Client: The target is C-X-C motif chemokine 10 from Macaca mulatta: IPLSRTVRCTCISISNQPVNPRSLEKLEIIPPSQFCPHVEIIATMKKKGEKRCLNPESKAIKNLLKAVSKERSKRSP

The starting antibody Fv, numbered sequentially along each chain, is: VH: QVQLVQSGAEVKKPGSSVKVSCKASGGFSDFDYIHWVRQAPGQGLEWIGRIIPEFGITNYNQKFKGRATITADKSTSTAYMELSSLRSEDTAVYYCARVKMTSSASLKYWGQGTLVTVSS VL: QIQLTQSPSSLSASVGDRVTITCSASSSVSSIYWYQQKPGKAPKAWIYYASKLESGVPSRFSGSGSGTDYTLTISSLQPEDFATYYCQQQSSTSDTFGGGTKVEIK

This is the structural model for those sequences.
């Protein structure tokens, strides 16, 4: 695993807890870098600002990403 | 062979809008980004924004927030950039560029550019 | 927003010269990419992750740096290296390009 000697991936572990789009404060999609060779997805929850790392390959997470885009469209005006 | 084919050159009046298209051969993958970058005559590259077409997630250069709108149509594998309230300083070549974020995230695939001229 | 300052803005050098251009970030970045652009053409990806050459890039090119200070070096300048070189950073919310360095052959 390319991460064993890098200290720079933000995510140490992946959360398996379900995420409701309405409970999100912020969603970050961090591109690959010289320090972390894979995409990282970090959710900041409205409750207490809790941060969770999400699995980019998960169907549930991909559905979450689609849902977040749709919710923000409804709130645009 | 991955190609990005952009719509043709446009001449616009100040105050109007322009919508540039960018068709990606081979379609979009889950974490492909389409970036929009412009270059005014004799000037450097300026990032406008990006979209992940599969999810509709966008990010914008703050300079263009409120004027730029980036969208994508997955069924036609086409991304769009619309810039409103055009001014003469918006005269530039507008590029789309594609990143496959399962790799290096470098902008490897560029469209041919679309010249937008804004003249009084 | 992270600003990238390239230096010099232009330079003129002879074939065979060693050329170094710099890219300084206003705060630490995790990724620096370099692009080569020739007049009338779209930019080409050149160096990624600060130091790795894209496919087809001649070995006379190299990149280095970390944190805020990055360089692109051409060990022995060739006529085909006439171009403008741009650095770029990417983050979760935005990109930034440097202002470019135009390399001219004497």
């Amino acid at each position: 695993i390319p991460l064993s000697r890098t200290v720079r991936c933000t995510c140490i572990s992946i959360s398996n807890q379900p995420v409701n789009p309405r409970s999100l404060e912020k969603l970050e999609i961090i591109p690959p870098s010289q320090f972390c060779p894979h995409v990282e997805i970090i959710a900041t929850m409205k409750k207490k600002g809790e941060k969770r790392c999400l699995n980019p390959e998960s169907k549930a997470i991909k559905n979450l990403l689609k849902a977040v885009s749709k919710e923000r469209s409804k709130r645009s005006p | 062979q991955v190609q990005l084919v952009q719509s043709g050159a446009e001449v616009k009046k100040p105050g109007s809008s322009v919508k540039v298209s960018c068709k990606a051969s081979g379609g979009f993958s889950d974490f492909d980004y389409i970036h929009w970058v412009r270059q005014a005559p004799g000037q450097g590259l300026e990032w406008i924004g990006r979209i992940i077409p599969e999810f509709g997630i966008t990010n914008y250069n703050q300079k263009f927030k409120g004027r730029a709108t980036i969208t994508a149509d997955k069924s036609t594998s086409t991304a769009y950039m619309e810039l409103s309230s055009l001014r003469s300083e918006d005269t530039a070549v507008y590029y789309c560029a594609r990143v496959k974020m399962t790799s290096s995230a470098s902008l490897k695939y560029w469209g041919q550019g679309t010249l937008v001229t804004v003249s009084s | 927003q992270i600003q990238l300052t390239q230096s010099p803005s232009s330079l003129s050098a002879s074939v065979g010269d060693r050329v170094t251009i710099t890219c300084s970030a206003s705060s630490s970045v995790s990724s620096i990419y370099w692009y080569q652009q020739k007049p009338g053409k779209a930019p080409k990806a050149w160096i990624y992750y600060a130091s790795k050459l894209e496919s087809g890039v001649p070995s006379r090119f190299s990149g280095s740096g970390s944190g805020t200070d990055y360089t692109l070096t051409i060990s022995s300048l060739q006529p085909e290296d006439f171009a403008t070189y741009y650095c770029q950073q990417q983050s979760s919310t935005s990109d930034t390009f440097g202002g470019g360095t135009k390399v001219e052959i004497k």

Consultant: All structures and binding outcomes here are computed predictions, not measurements.

Client: With H: and L: marking the binder's heavy and light chains, and target residues unprefixed, does H:p.Val99Pro + H:p.Thr102Lys + L:p.Thr93Ser strengthen, weaken or preserve binding?

Consultant: Preserves it, by this estimate. None of these CDR-H3 and CDR-L3 positions steadily touches the target, before or after. H:Met101 loses its packing while H:Ile57 and L:Tyr49 gain contacts, perhaps compensating. The start remains the running best.

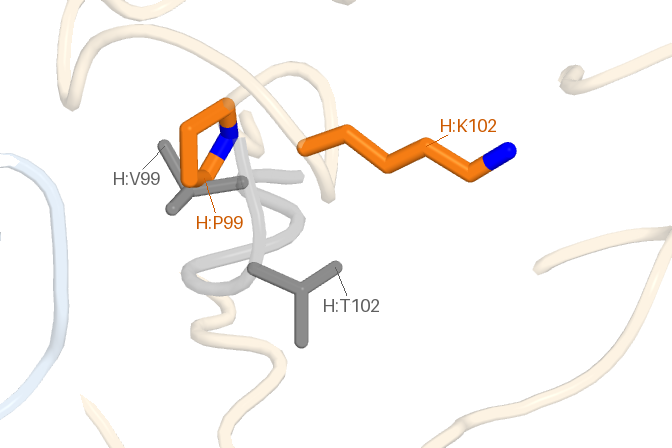
H:p.Val99Pro + H:p.Thr102Lys, with old side chains gray and new ones orange; target residues, blue in close-ups, are too distant to appear. In every panel, a dashed line is a polar contact in that particular model; only those that persist from model to model count as bonds in the text.

Client: Would H:p.Gly56Ala + L:p.Ser30Ile make the binder better?

Consultant: Probably not; it looks unchanged. H:Ala56 keeps the backbone hydrogen bond to Ser69. In CDR-L1, isoleucine trades Gln34 and Phe35 for Pro31. Neighbors gain hydrogen bonds to Pro32's backbone, but some heavy-chain packing disappears.

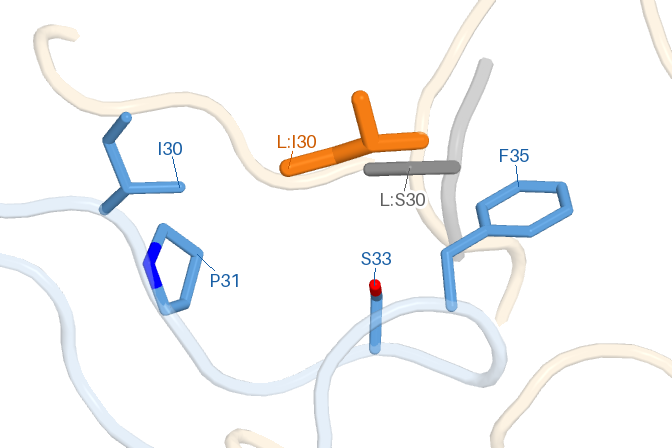
L:p.Ser30Ile beside target Ile30, Pro31, Ser33 and Phe35.

Client: I'm curious whether H:p.Met101Gly + L:p.Thr93Ser holds the target more firmly than the running best does.

Consultant: No, just as firmly, as modelled. Glycine gives up CDR-H3 methionine's nonpolar contacts with Pro31, Pro32 and Val39. H:Thr102 now meets Val39 and H:Ile57 meets Ile29, which may offset the loss.

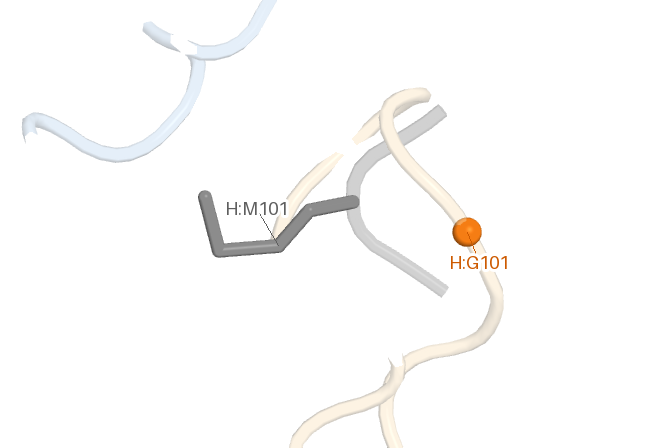
H:p.Met101Gly, with the old binder overlaid on the new pose and no target residue within drawing range.

Client: How would H:p.Met101Phe + L:p.Ser30Asp + L:p.Ser31Thr change the interaction?

Consultant: It is predicted to weaken it. Phenylalanine keeps methionine's partners, but L:Asp30 loses Phe35, and L:Thr31 only grazes Gln34. Packing against Ile29 and Ile30 also goes, although L:Tyr49 gains hydrogen bonds. A carboxylate may suit the aromatic Phe35 poorly, but that change is not isolated.

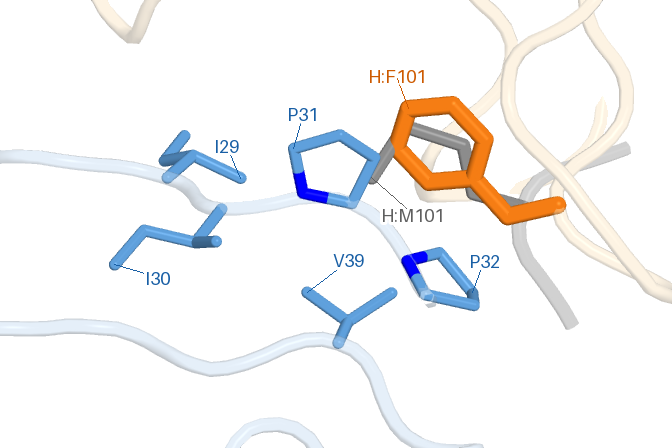
H:p.Met101Phe with target Pro31, Pro32 and Val39.

Client: What is your best estimate for H:p.Ile52Leu + H:p.Ile57Phe + H:p.Met101Phe?

Consultant: Binding is preserved, by this estimate. In CDR-H2, H:Leu52 eases off Ile29, while H:Phe57 leaves Leu65 for Ile29 and Arg72. H:Phe101 again covers methionine's patch. The aromatic rings seem tolerated, with no net benefit in this combination.

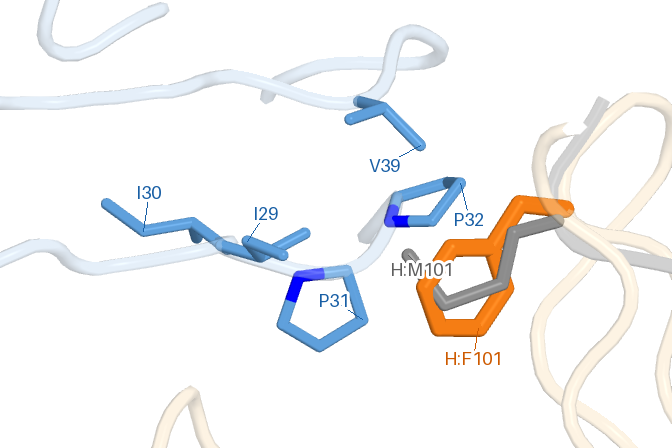
H:p.Met101Phe in this variant, near target Ile29, Pro31, Pro32 and Val39.

Client: Would L:p.Tyr33Leu + L:p.Ser91Met improve the binder?

Consultant: Probably not; it looks worse. Leucine loses tyrosine's faint touch on Pro32, and methionine, despite its length, only brushes Pro31 as serine does. L:Ser30 lets go of Gln34 and Phe35, suggesting a disturbed fit against this target loop.

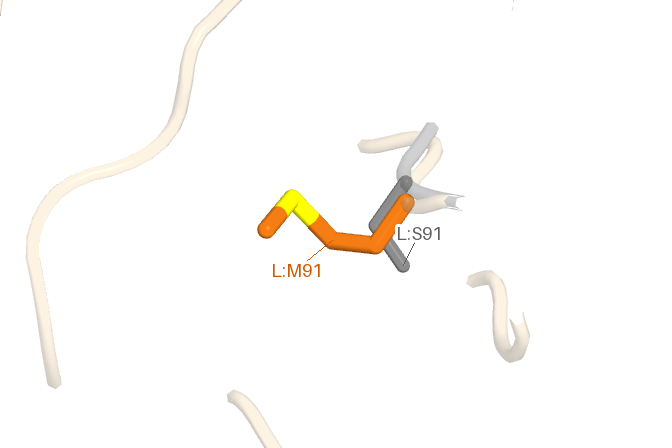
L:p.Ser91Met, with no target residue near enough to show.

Client: Does H:p.Glu54Asp + L:p.Ser30Asn leave the target bound more firmly?

Consultant: No, just as firmly, in the prediction. The shorter aspartate in CDR-H2 loses the salt bridge to Lys66, and H:Gly56 loses its bond to Ser69. Asparagine keeps serine's contacts with Gln34 and Phe35. The bridge appears dispensable.

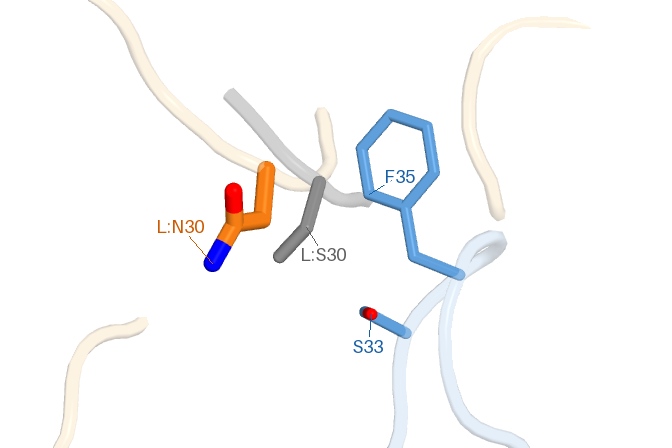
L:p.Ser30Asn beside target Ser33 and Phe35.

Client: How would H:p.Tyr33Phe + H:p.Met101Lys + L:p.Ser30Asn affect the interaction?

Consultant: It likely wouldn't change predicted binding. H:Phe33 skims Ile29 as tyrosine does, and L:Asn30 keeps Gln34 but loses Phe35. Lysine exchanges nonpolar packing for a salt bridge with Glu57. However, H:Asp30 now sits near that same acid, and repulsion may cancel any gain.

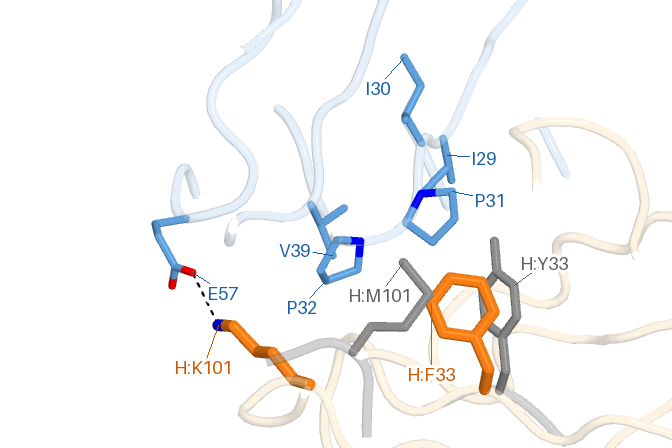
H:p.Met101Lys + H:p.Tyr33Phe with target Ile29, Pro31, Pro32, Val39 and Glu57.

Client: Does H:p.Glu54Asp + H:p.Ala105Pro + L:p.Ser30Asn strengthen, weaken or preserve binding?

Consultant: Preserves it, by this estimate. The CDR-H3 proline ring settles against Pro31 and Pro32, which alanine hardly reaches. Against that, the Lys66 salt bridge goes, along with H:Ile52's packing against Ile29 and the CDR-L1 contact with Phe35.

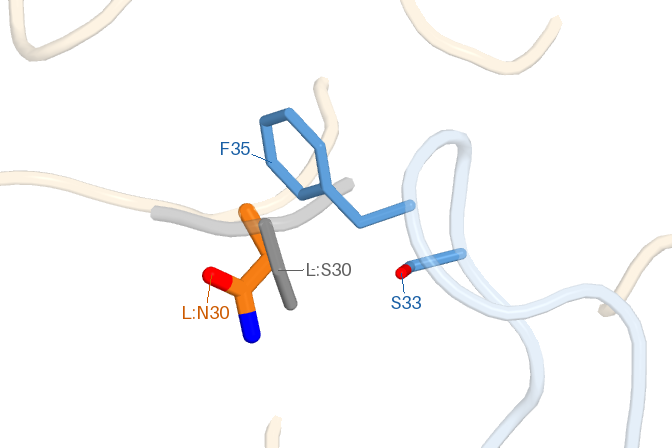
L:p.Ser30Asn in this variant, with target Ser33 and Phe35.

Client: Would H:p.Phe55Gln + L:p.Ser92His make the binder better?

Consultant: Probably not; it looks far worse. In the running best, H:Phe55 lies against Lys62, Leu65 and Lys66 on the target helix, and L:Ser92 meets Ile30. The variant cannot be placed reliably, so its contacts are unknown. Replacing an aromatic anchor with a polar amide is a plausible cause, though histidine may contribute.

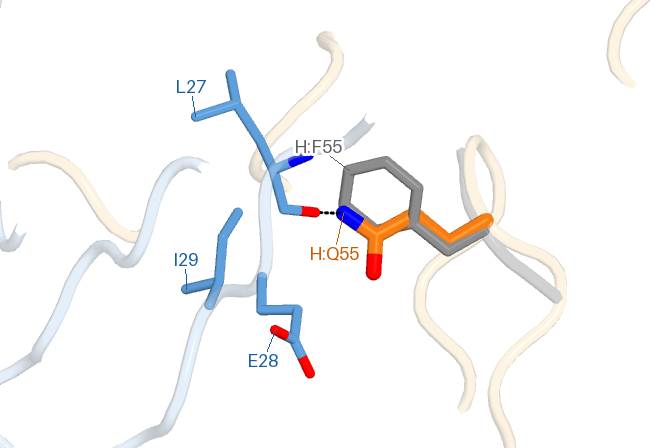
H:p.Phe55Gln, with the old binder overlaid on the new pose, near target Leu27, Glu28 and Ile29.

Client: I'd appreciate your insight on whether H:p.Ile57Leu + L:p.Ser30Asn binds more firmly.

Consultant: Yes, slightly more firmly, as computed. Leucine keeps Leu65 and adds Val68 and Ser69, so branching farther from the backbone may fit the helix better. Asparagine retains Gln34 and Phe35. Both changes carry forward into the new running best.

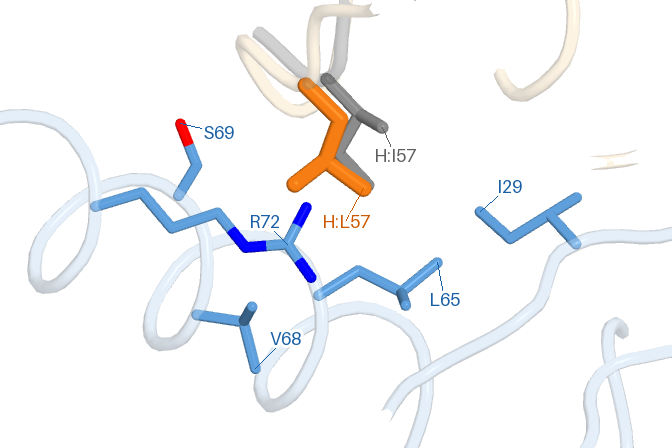
H:p.Ile57Leu among target Ile29, Leu65, Val68, Ser69 and Arg72.

Client: How would H:p.Leu57Ile + L:p.Ile32Met + L:p.Ser94Pro change the interaction?

Consultant: It is expected to weaken it. Isoleucine gives up leucine's helix packing and merely grazes Ile29 and Ser69, while H:Gly56 loses its hydrogen bond. That supports a preference for leucine, although the light-chain changes, neither in steady contact, could act indirectly.

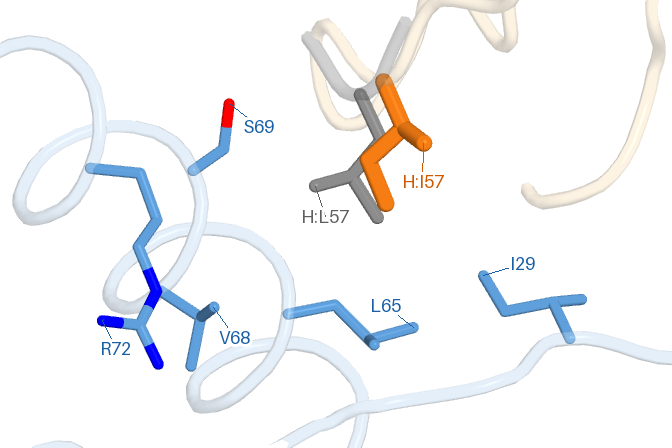
H:p.Leu57Ile with target Ile29, Leu65, Val68 and Ser69.

Client: Could you estimate the effect of H:p.Thr102Met + H:p.Ser103Trp?

Consultant: Binding is preserved, by this estimate. Methionine reaches Val39 more fully than threonine does, but the bulky tryptophan finds no lasting partner. Meanwhile H:Phe31 loses Val39 and H:Leu57 loses Val68, so packing seems merely redistributed.

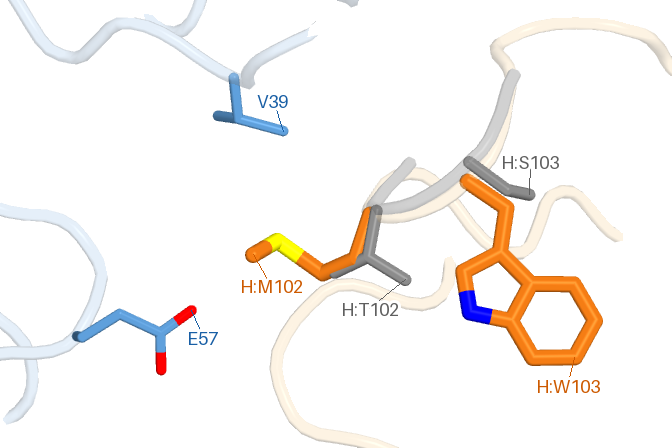
H:p.Thr102Met + H:p.Ser103Trp near target Val39 and Glu57.

Client: Would H:p.Ile52Leu + H:p.Glu54Gln + L:p.Gln90Ser improve the binder?

Consultant: Probably, yes, and it becomes the running best. The contacts don't explain why. H:Leu52 and L:Ser90 stay at the fringes of Ile29 and Pro31 respectively, neutral glutamine gives up the Lys66 salt bridge, and L:Asn30 loses its bond to Gln34. No single change can take the credit.

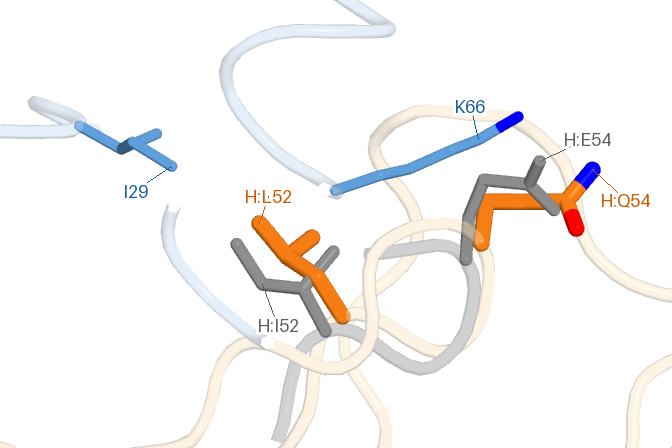
H:p.Glu54Gln + H:p.Ile52Leu beside target Ile29 and Lys66.

Client: Is the target held more firmly with H:p.Thr58Asp + L:p.Ser92His?

Consultant: No, slightly less firmly, as modelled. Aspartate stays at the edge of Arg72 without forming a salt bridge. In CDR-L3, histidine keeps serine's packing against Glu28 and Ile30 and adds a hydrogen bond to Glu28, while L:Asn30 regains Gln34. These gains leave the decline unexplained.

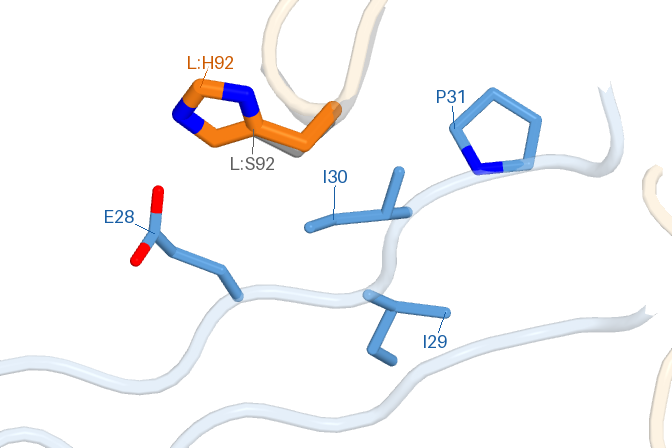
L:p.Ser92His with target Glu28, Ile29, Ile30 and Pro31.

Client: What would L:p.Ala50Gln + L:p.Ser92Tyr do to the interaction?

Consultant: It would weaken it, by prediction. Glutamine in CDR-L2 only brushes Gln34, like alanine. Tyrosine keeps Glu28 but leaves Ile30 for Lys26. Its large ring may fit this strand less well than serine, even though L:Tyr49 gains hydrogen bonds elsewhere.

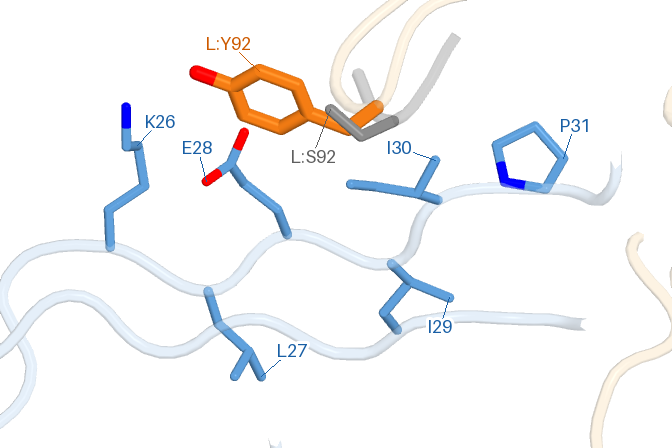
L:p.Ser92Tyr near target Lys26, Glu28 and Ile30.

Client: Does H:p.Ser106Glu + L:p.Thr93Ser strengthen, weaken or preserve binding?

Consultant: Strengthens, by this estimate, and both changes join the running best. Neither position has a steady target partner before or after, so contacts offer no explanation. L:p.Thr93Ser also appears in earlier neutral variants, hinting that the CDR-H3 glutamate matters, perhaps through loop shape or long-range charge, but nothing isolates it.

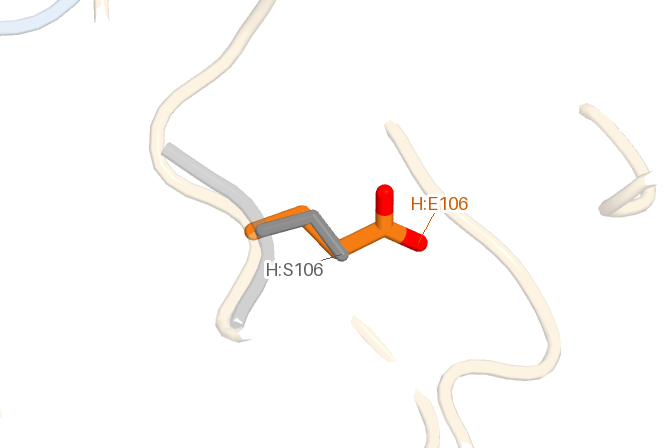
H:p.Ser106Glu, with no target residue close enough to draw.

Client: Would H:p.Met101Ala + L:p.Ser90Gly make the binder better?

Consultant: Probably not; it looks worse. Alanine scarcely reaches Pro31, Pro32 and Val39, which methionine covers, though H:Thr102 picks up Val39. L:Gly90 stays marginal to Pro31. Since H:Gly101 is tolerated in an earlier variant, lost packing may not be the whole cause; a more flexible CDR-L3 could contribute.

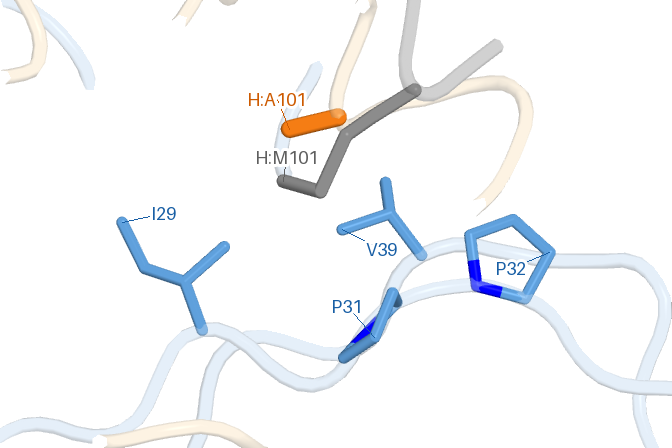
H:p.Met101Ala beside target Ile29, Pro31, Pro32 and Val39.

Client: Which design is best overall?

Consultant: The one carrying H:p.Ile52Leu + H:p.Glu54Gln + H:p.Ile57Leu + H:p.Ser106Glu + L:p.Ser30Asn + L:p.Gln90Ser + L:p.Thr93Ser. It is predicted to be far better than the start, with a confidently modelled interface. Its sequence is: VH: QVQLVQSGAEVKKPGSSVKVSCKASGGFSDFDYIHWVRQAPGQGLEWIGRILPQFGLTNYNQKFKGRATITADKSTSTAYMELSSLRSEDTAVYYCARVKMTSSAELKYWGQGTLVTVSS VL: QIQLTQSPSSLSASVGDRVTITCSASSSVNSIYWYQQKPGKAPKAWIYYASKLESGVPSRFSGSGSGTDYTLTISSLQPEDFATYYCQQSSSSSDTFGGGTKVEIK

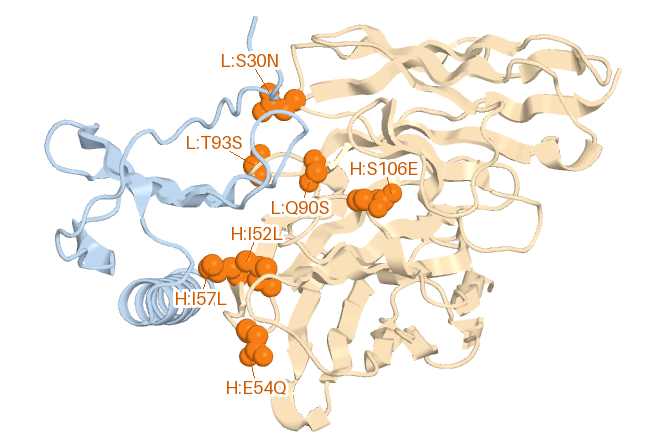
The whole final complex, with the target pale blue, the binder pale orange and side chains differing from the start as orange spheres.

Client: What does this target want from a binder?

Consultant: The predictions favor nonpolar cover for its helix. Aromatic H:Phe55 lies against Lys62, Leu65 and Lys66, H:Phe31 against Ile41, Pro56 and Leu65, and aliphatic H:Leu57 against Leu65, Val68 and Ser69. Acidic H:Asp30 pairs with Lys62, and the CDR-H2 backbone hydrogen-bonds to Ser69. A salt bridge to Lys66 looks optional.

On the target loop from Pro31 to Gln34, they favor packing from H:Met101, H:Ala105 and aromatic L:Tyr49, with small polar L:Asn30 and L:Ser31 bonding to Gln34. H:Met101 is replaceable in some combinations. Compact L:Ser92 suits the strand at Glu28 and Ile30. The peripheral changes are worth keeping together, though their benefit is unexplained.

The predictions argue against a polar replacement for H:Phe55, bulky rings replacing L:Ser92, and light-chain changes that unsettle the fit along the target loop. Each caution is an inference from combined changes, and extra hydrogen bonds alone do not reliably improve predicted binding.